Q: A helical proline, with acidic residues nearby, marks this site on the antibiotic biosynthesis monooxygenase from Aliikangiella. How does an 84-residue minibinder meet it?

Target: MIRVIIERQINDGCFHDYLDLIRRARKQATAIDGFIAGELLHEKSNENHAVIISSWENCESWESWLNSEERKAVMSDMRPLLENDEKITVLESSQLLS

Starting binder: MLKEILKEVFKEVFKVVRKVIKKGELKNKPYIAVTMKIGGVEVYVYIKKTFFVFRFKYEGYTYTAKVKILPDGELKIEKFKKRQ

A: It lays a sheet across that proline, target P80. Every structure and binding effect here comes from computation, not experiment.

Q: Binder R55 hydrogen-bonds to the target backbone at R79, L82 and N84 and pairs with D85. Is R55->K likely to reinforce the interaction?

A: No, it is predicted to undermine it badly. Lysine keeps the R79 and L82 bonds but loses N84 and D85, and binder T62 and Q84 also release N84. Its single amine probably cannot span as many partners.

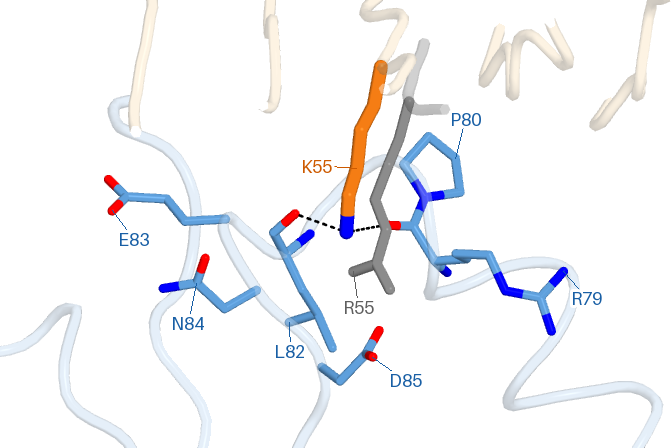
R55->K near target R79, L82, N84 and D85, with the old side chain gray, the new one orange and target residues blue. Here and below, any dashes link polar atoms that lie close in one sampled model; only those that persist from model to model count as bonds in the text.

Q: Binder T64 rests against target E83. Which direction does binding move with T64->V?

A: Downward, in the prediction. Valine still touches E83, but may suit this polar loop less well without a hydroxyl.

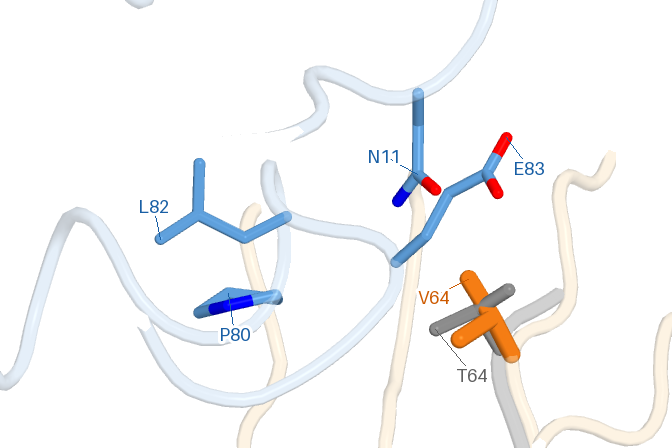
T64->V near target N11 and E83.

Q: Binder F51 only grazes target G13 and D17. Would F51->L be an upgrade?

A: No, a predicted downgrade. Leucine makes no lasting target contact, so the larger ring may help fill the interface's edge.

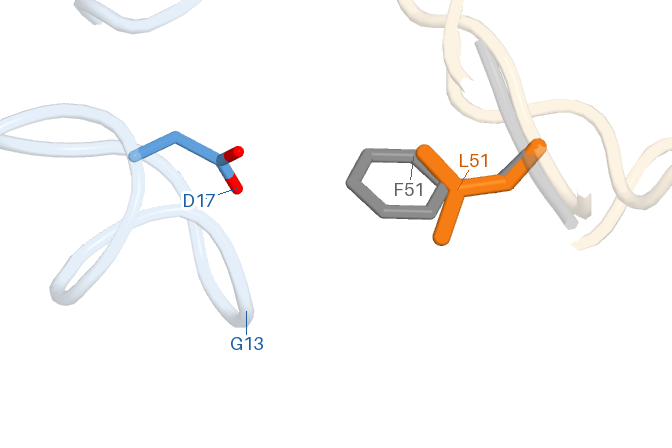
F51->L near target G13 and D17.

Q: Binder K48 forms a salt bridge with target D17. Is it true that K48->Y leaves binding unaffected?

A: No, predicted binding drops sharply. No reliable bound arrangement emerges, plausibly because tyrosine cannot supply the charge.

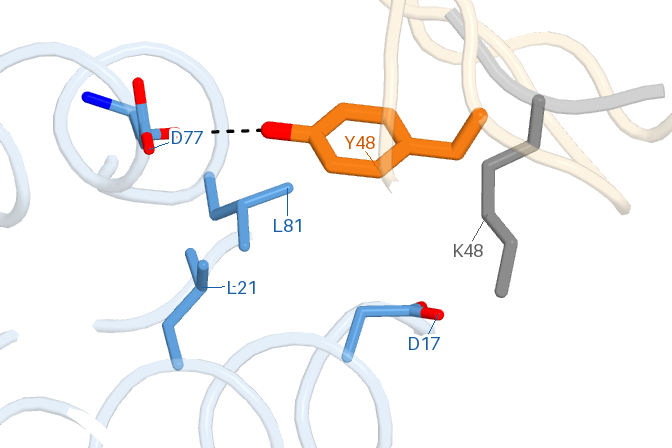
K48->Y near target D17 and L21.

Q: Binder Y31 touches target L21 and hydrogen-bonds to R24 and D77, while binder K79 pairs with target D12. True or false: Y31->Q with K79->F binds less tightly than the best design so far.

A: True, far less tightly by prediction, and its placement is uncertain. Losing either the ring or the salt bridge could be responsible.

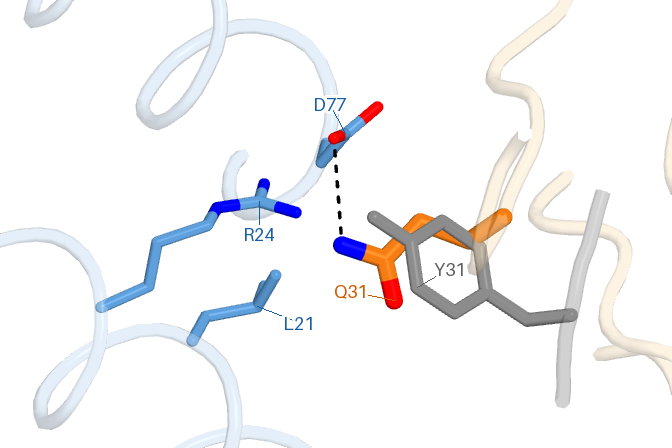
Y31->Q near target L21, R24 and D77.

Q: Binder V53 touches target P80, and binder R55 holds the surrounding backbone and D85. Are V53->L and R55->Q likely to reinforce the interaction?

A: Yes, it is predicted to strengthen, making this the best design so far. Leucine reaches target L81 as well as P80. Glutamine keeps the R79 and L82 backbone bonds and adds another to R79, though the bonds to N84 and this position's salt bridge go. Fuller hydrophobic packing may outweigh those losses, but neither mutation can be credited alone.

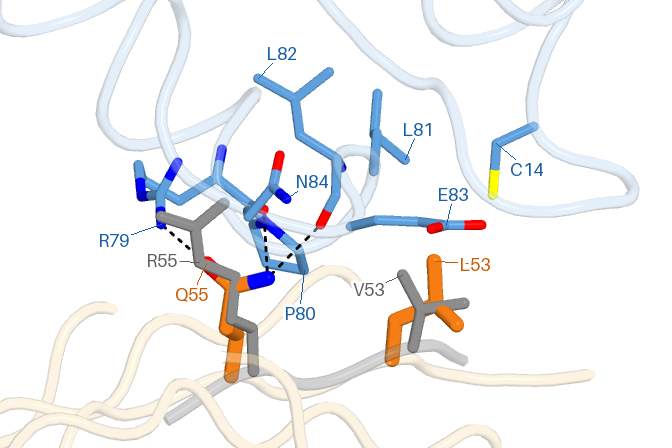
V53->L and R55->Q near target R79, P80, L81 and L82.

Q: Binder F54 just brushes target P80. Which way does binding move with F54->Q?

A: Steeply downward in the prediction, with no dependable docking. Strand side chains alternate faces, so F54 probably supports the binder's own core.

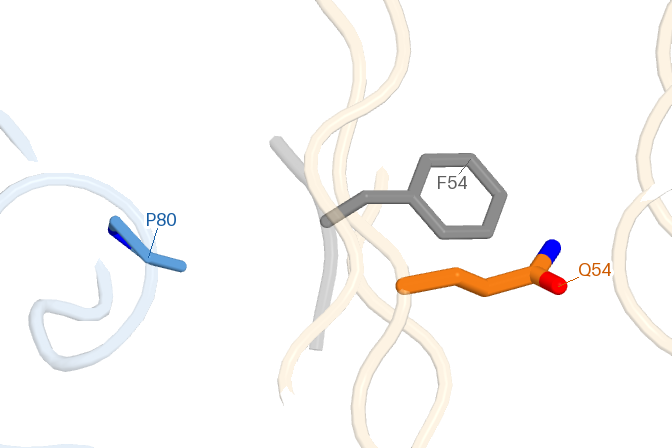
F54->Q near target P80.

Q: Binder R83 forms a salt bridge with target E83. Suppose R83->H goes in. Is that an upgrade?

A: No, a large predicted downgrade. The complex is poorly defined, perhaps because mostly neutral histidine gives up a charge pair that this version relies on.

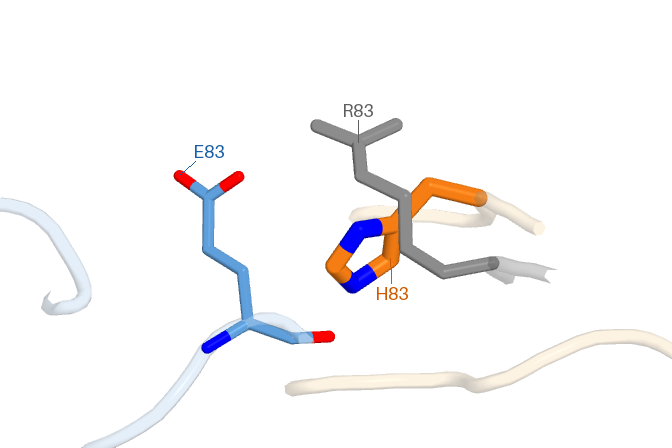
R83->H near target E83.

Q: Binder T35 hydrogen-bonds to target S76. Does T35->V leave binding unaffected?

A: No, predicted binding rises, and the mutation is kept. Valine hardly reaches S76, but binder T62 and Q84 regain their bonds to target N84. Valine favors strands and may help the sheet settle.

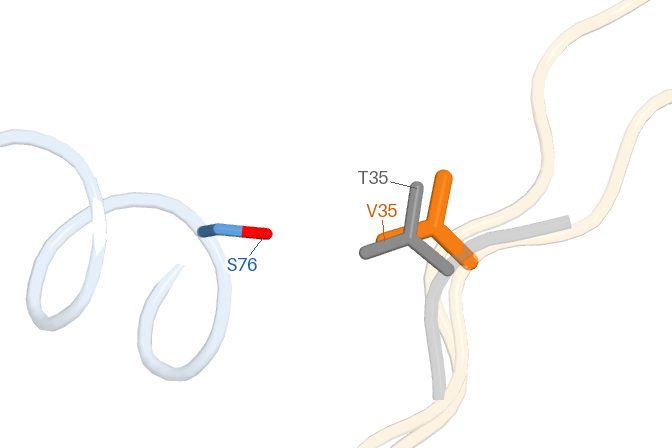
T35->V near target S76.

Q: Binder G39 has no lasting target contact, and binder R83 still pairs with target E83. True or false: G39->K with R83->H binds less tightly than the best design so far.

A: True, modelled binding is much weaker, with no clear placement. The lost salt bridge may contribute, and the loop glycine's part cannot be separated out.

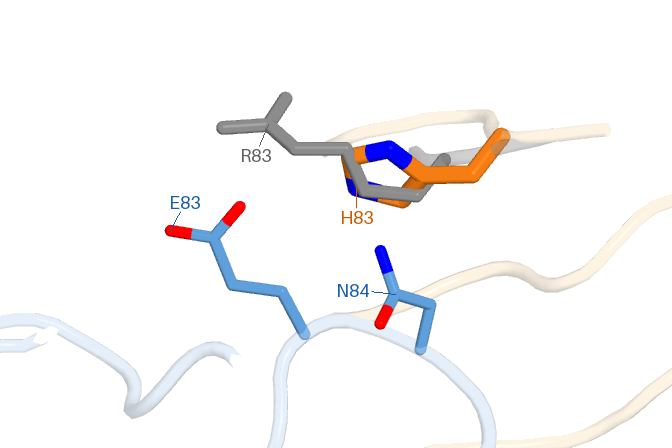
R83->H near target E83 and N84.

Q: Binder Q55 bonds to the target backbone, T64 skims target N11, P80 and L82, and R83 pairs with target E83. Are Q55->E, T64->I and R83->M likely to reinforce the interaction?

A: No, they are predicted to undermine it severely. No convincing complex forms. Adding an acid while removing a base and a hydroxyl probably suits this acidic, polar patch poorly.

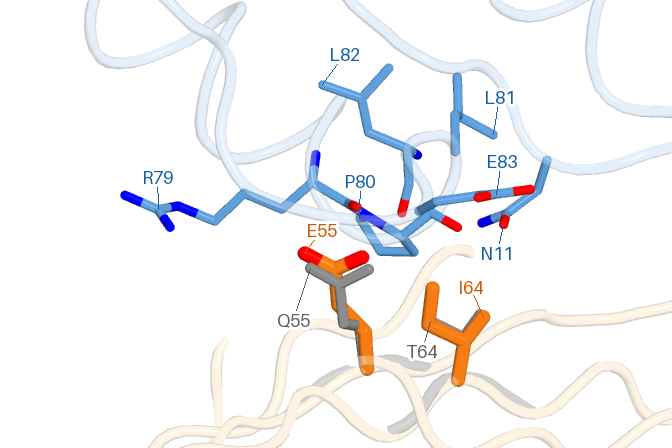
Q55->E and T64->I, laid onto the earlier design's pose, near target N11, R79 and L82.

Q: Binder I32 and K37 make no steady target contact, unlike R83 with its bridge to target E83. Where does binding go with I32->V, K37->E and R83->H?

A: Upward, by prediction, and all three carry forward. Histidine rests against E83, binder K57 gains a hydrogen bond to target N84, and binder V32 and E37 stay off the target. Since R83->H fares badly in other rounds, its companions may help indirectly, though the contacts do not show how.

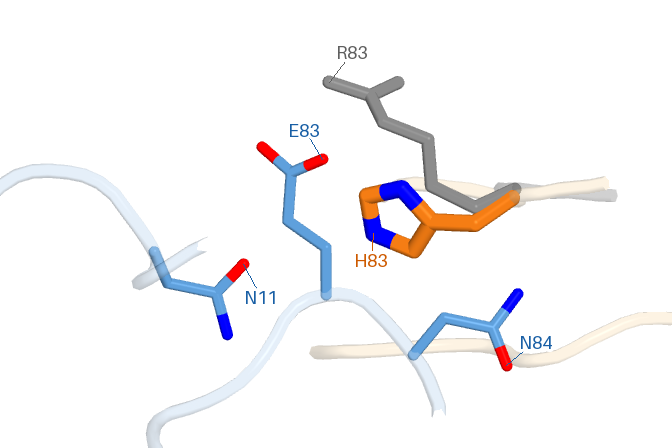
R83->H near target N11, E83 and N84.

Q: Binder L53 now nestles against target C14 and P80. Would L53->F be an upgrade?

A: No, a major predicted downgrade. The binder finds no settled position, suggesting that the ring is too bulky for a space that accepts valine or leucine.

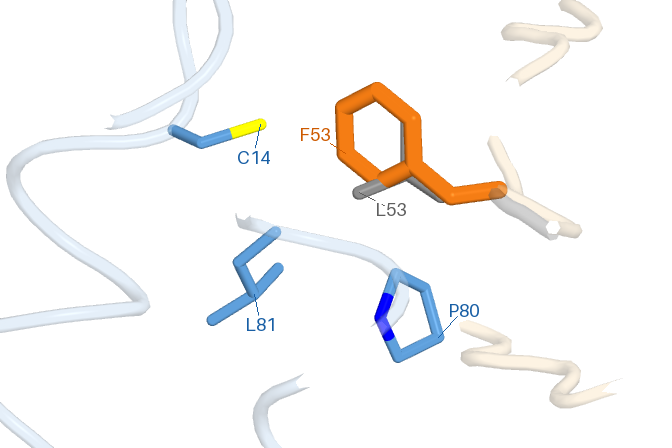
L53->F, laid onto the earlier design's pose, near target C14, P80 and L81.

Q: Binder T64 now touches target N11. Is binding unaffected by T64->V in this setting?

A: No, computed binding falls steeply, and the docking becomes unreliable. Valine is about threonine's size and loses in both settings, which points to the hydroxyl.

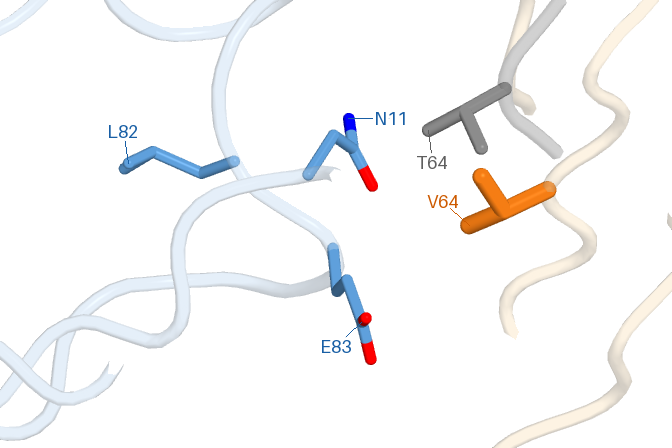
T64->V near target N11, L82 and E83.

Q: Binder Q55 bonds to the backbone of target R79 and L82. True or false: Q55->E alone weakens binding.

A: True, and greatly so in the prediction, which yields no trustworthy arrangement. Glutamate cannot donate hydrogen bonds to backbone carbonyls, a likely reason.

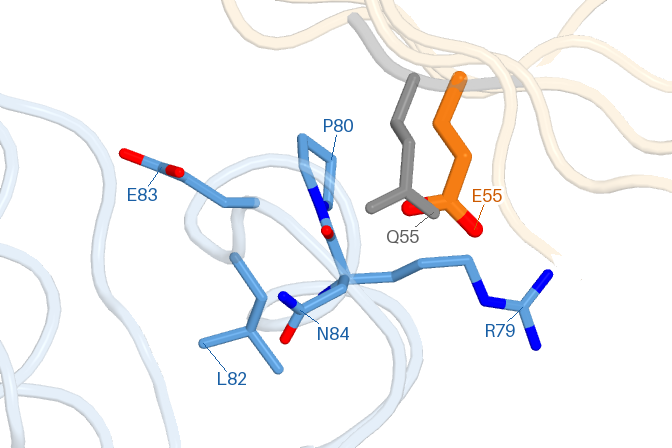
Q55->E near target R79, P80 and L82.

Q: Binder K79 pairs with target D12. Is K79->L likely to reinforce the interaction?

A: No, it is expected to undermine it heavily. Placement is uncertain, as in the round containing K79->F, suggesting that the charge matters.

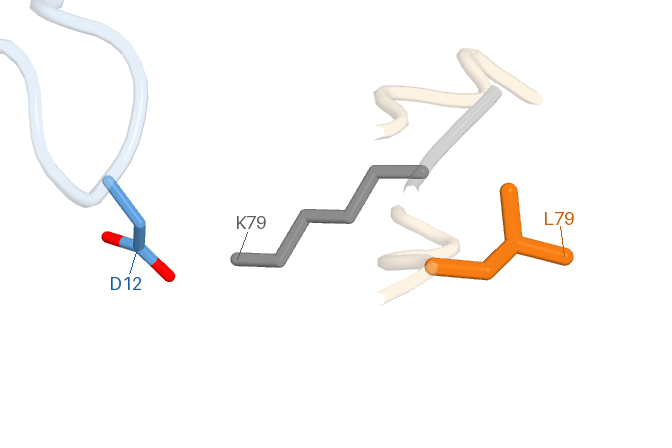
K79->L near target D12.

Q: Binder Y44 lies against target S76, R79 and P80, while Y46 covers target P80 and L81 and hydrogen-bonds to D17. Which direction does binding move with Y44->P and Y46->E?

A: Far downward in the prediction, with no well-defined complex. Both rings are lost, proline may disrupt the strand, and glutamate may repel D17; their shares are unknown.

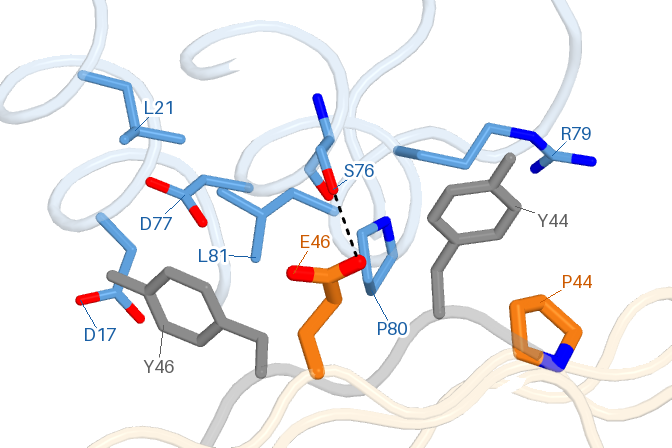
Y44->P and Y46->E near target D17, S76, P80 and L81.

Q: Which design comes out best overall?

A: The one carrying I32->V, T35->V, K37->E, V53->L, R55->Q and R83->H. Its predicted binding is far better than the starting binder's, and its interface is modelled with confidence.

Final binder: MLKEILKEVFKEVFKVVRKVIKKGELKNKPYVAVVMEIGGVEVYVYIKKTFFLFQFKYEGYTYTAKVKILPDGELKIEKFKKHQ

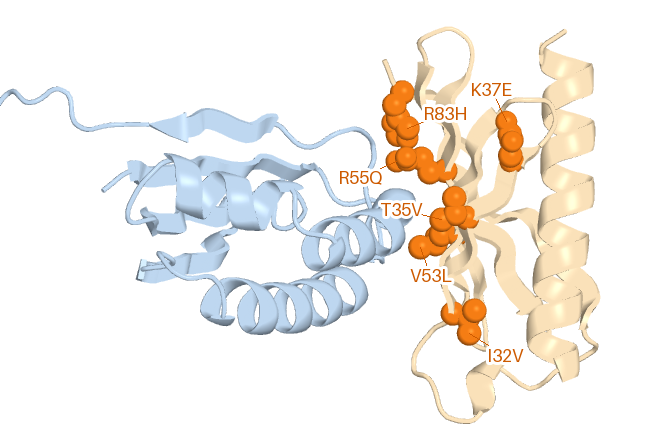
The final complex, with the target pale blue, the binder pale orange and side chains that differ from the start as orange spheres.

Q: What does this target want from a binder?

A: The predictions favor hydrophobic cover for target P80, supplied by binder Y44, Y46 and a medium-sized L53, with Y31 bonding to target R24 and D77. The tyrosines are changed only alongside other mutations, so their individual worth is less certain.

Around that center, they favor a hydrogen-bond donor at binder position 55, best seen as glutamine alongside L53, threonine at 64, and lysines at 48 and 79 facing target D17 and D12. Binder K57, T62 and Q84 hold target N84, and valine is preferred at binder position 35. Histidine at binder position 83 comes out ahead only together with V32 and E37.

On the binder, they disfavor lysine or glutamate at 55, phenylalanine at 53, valine at 64, removing the charges at 48 or 79, and replacing F51 or F54, however little those two touch the target.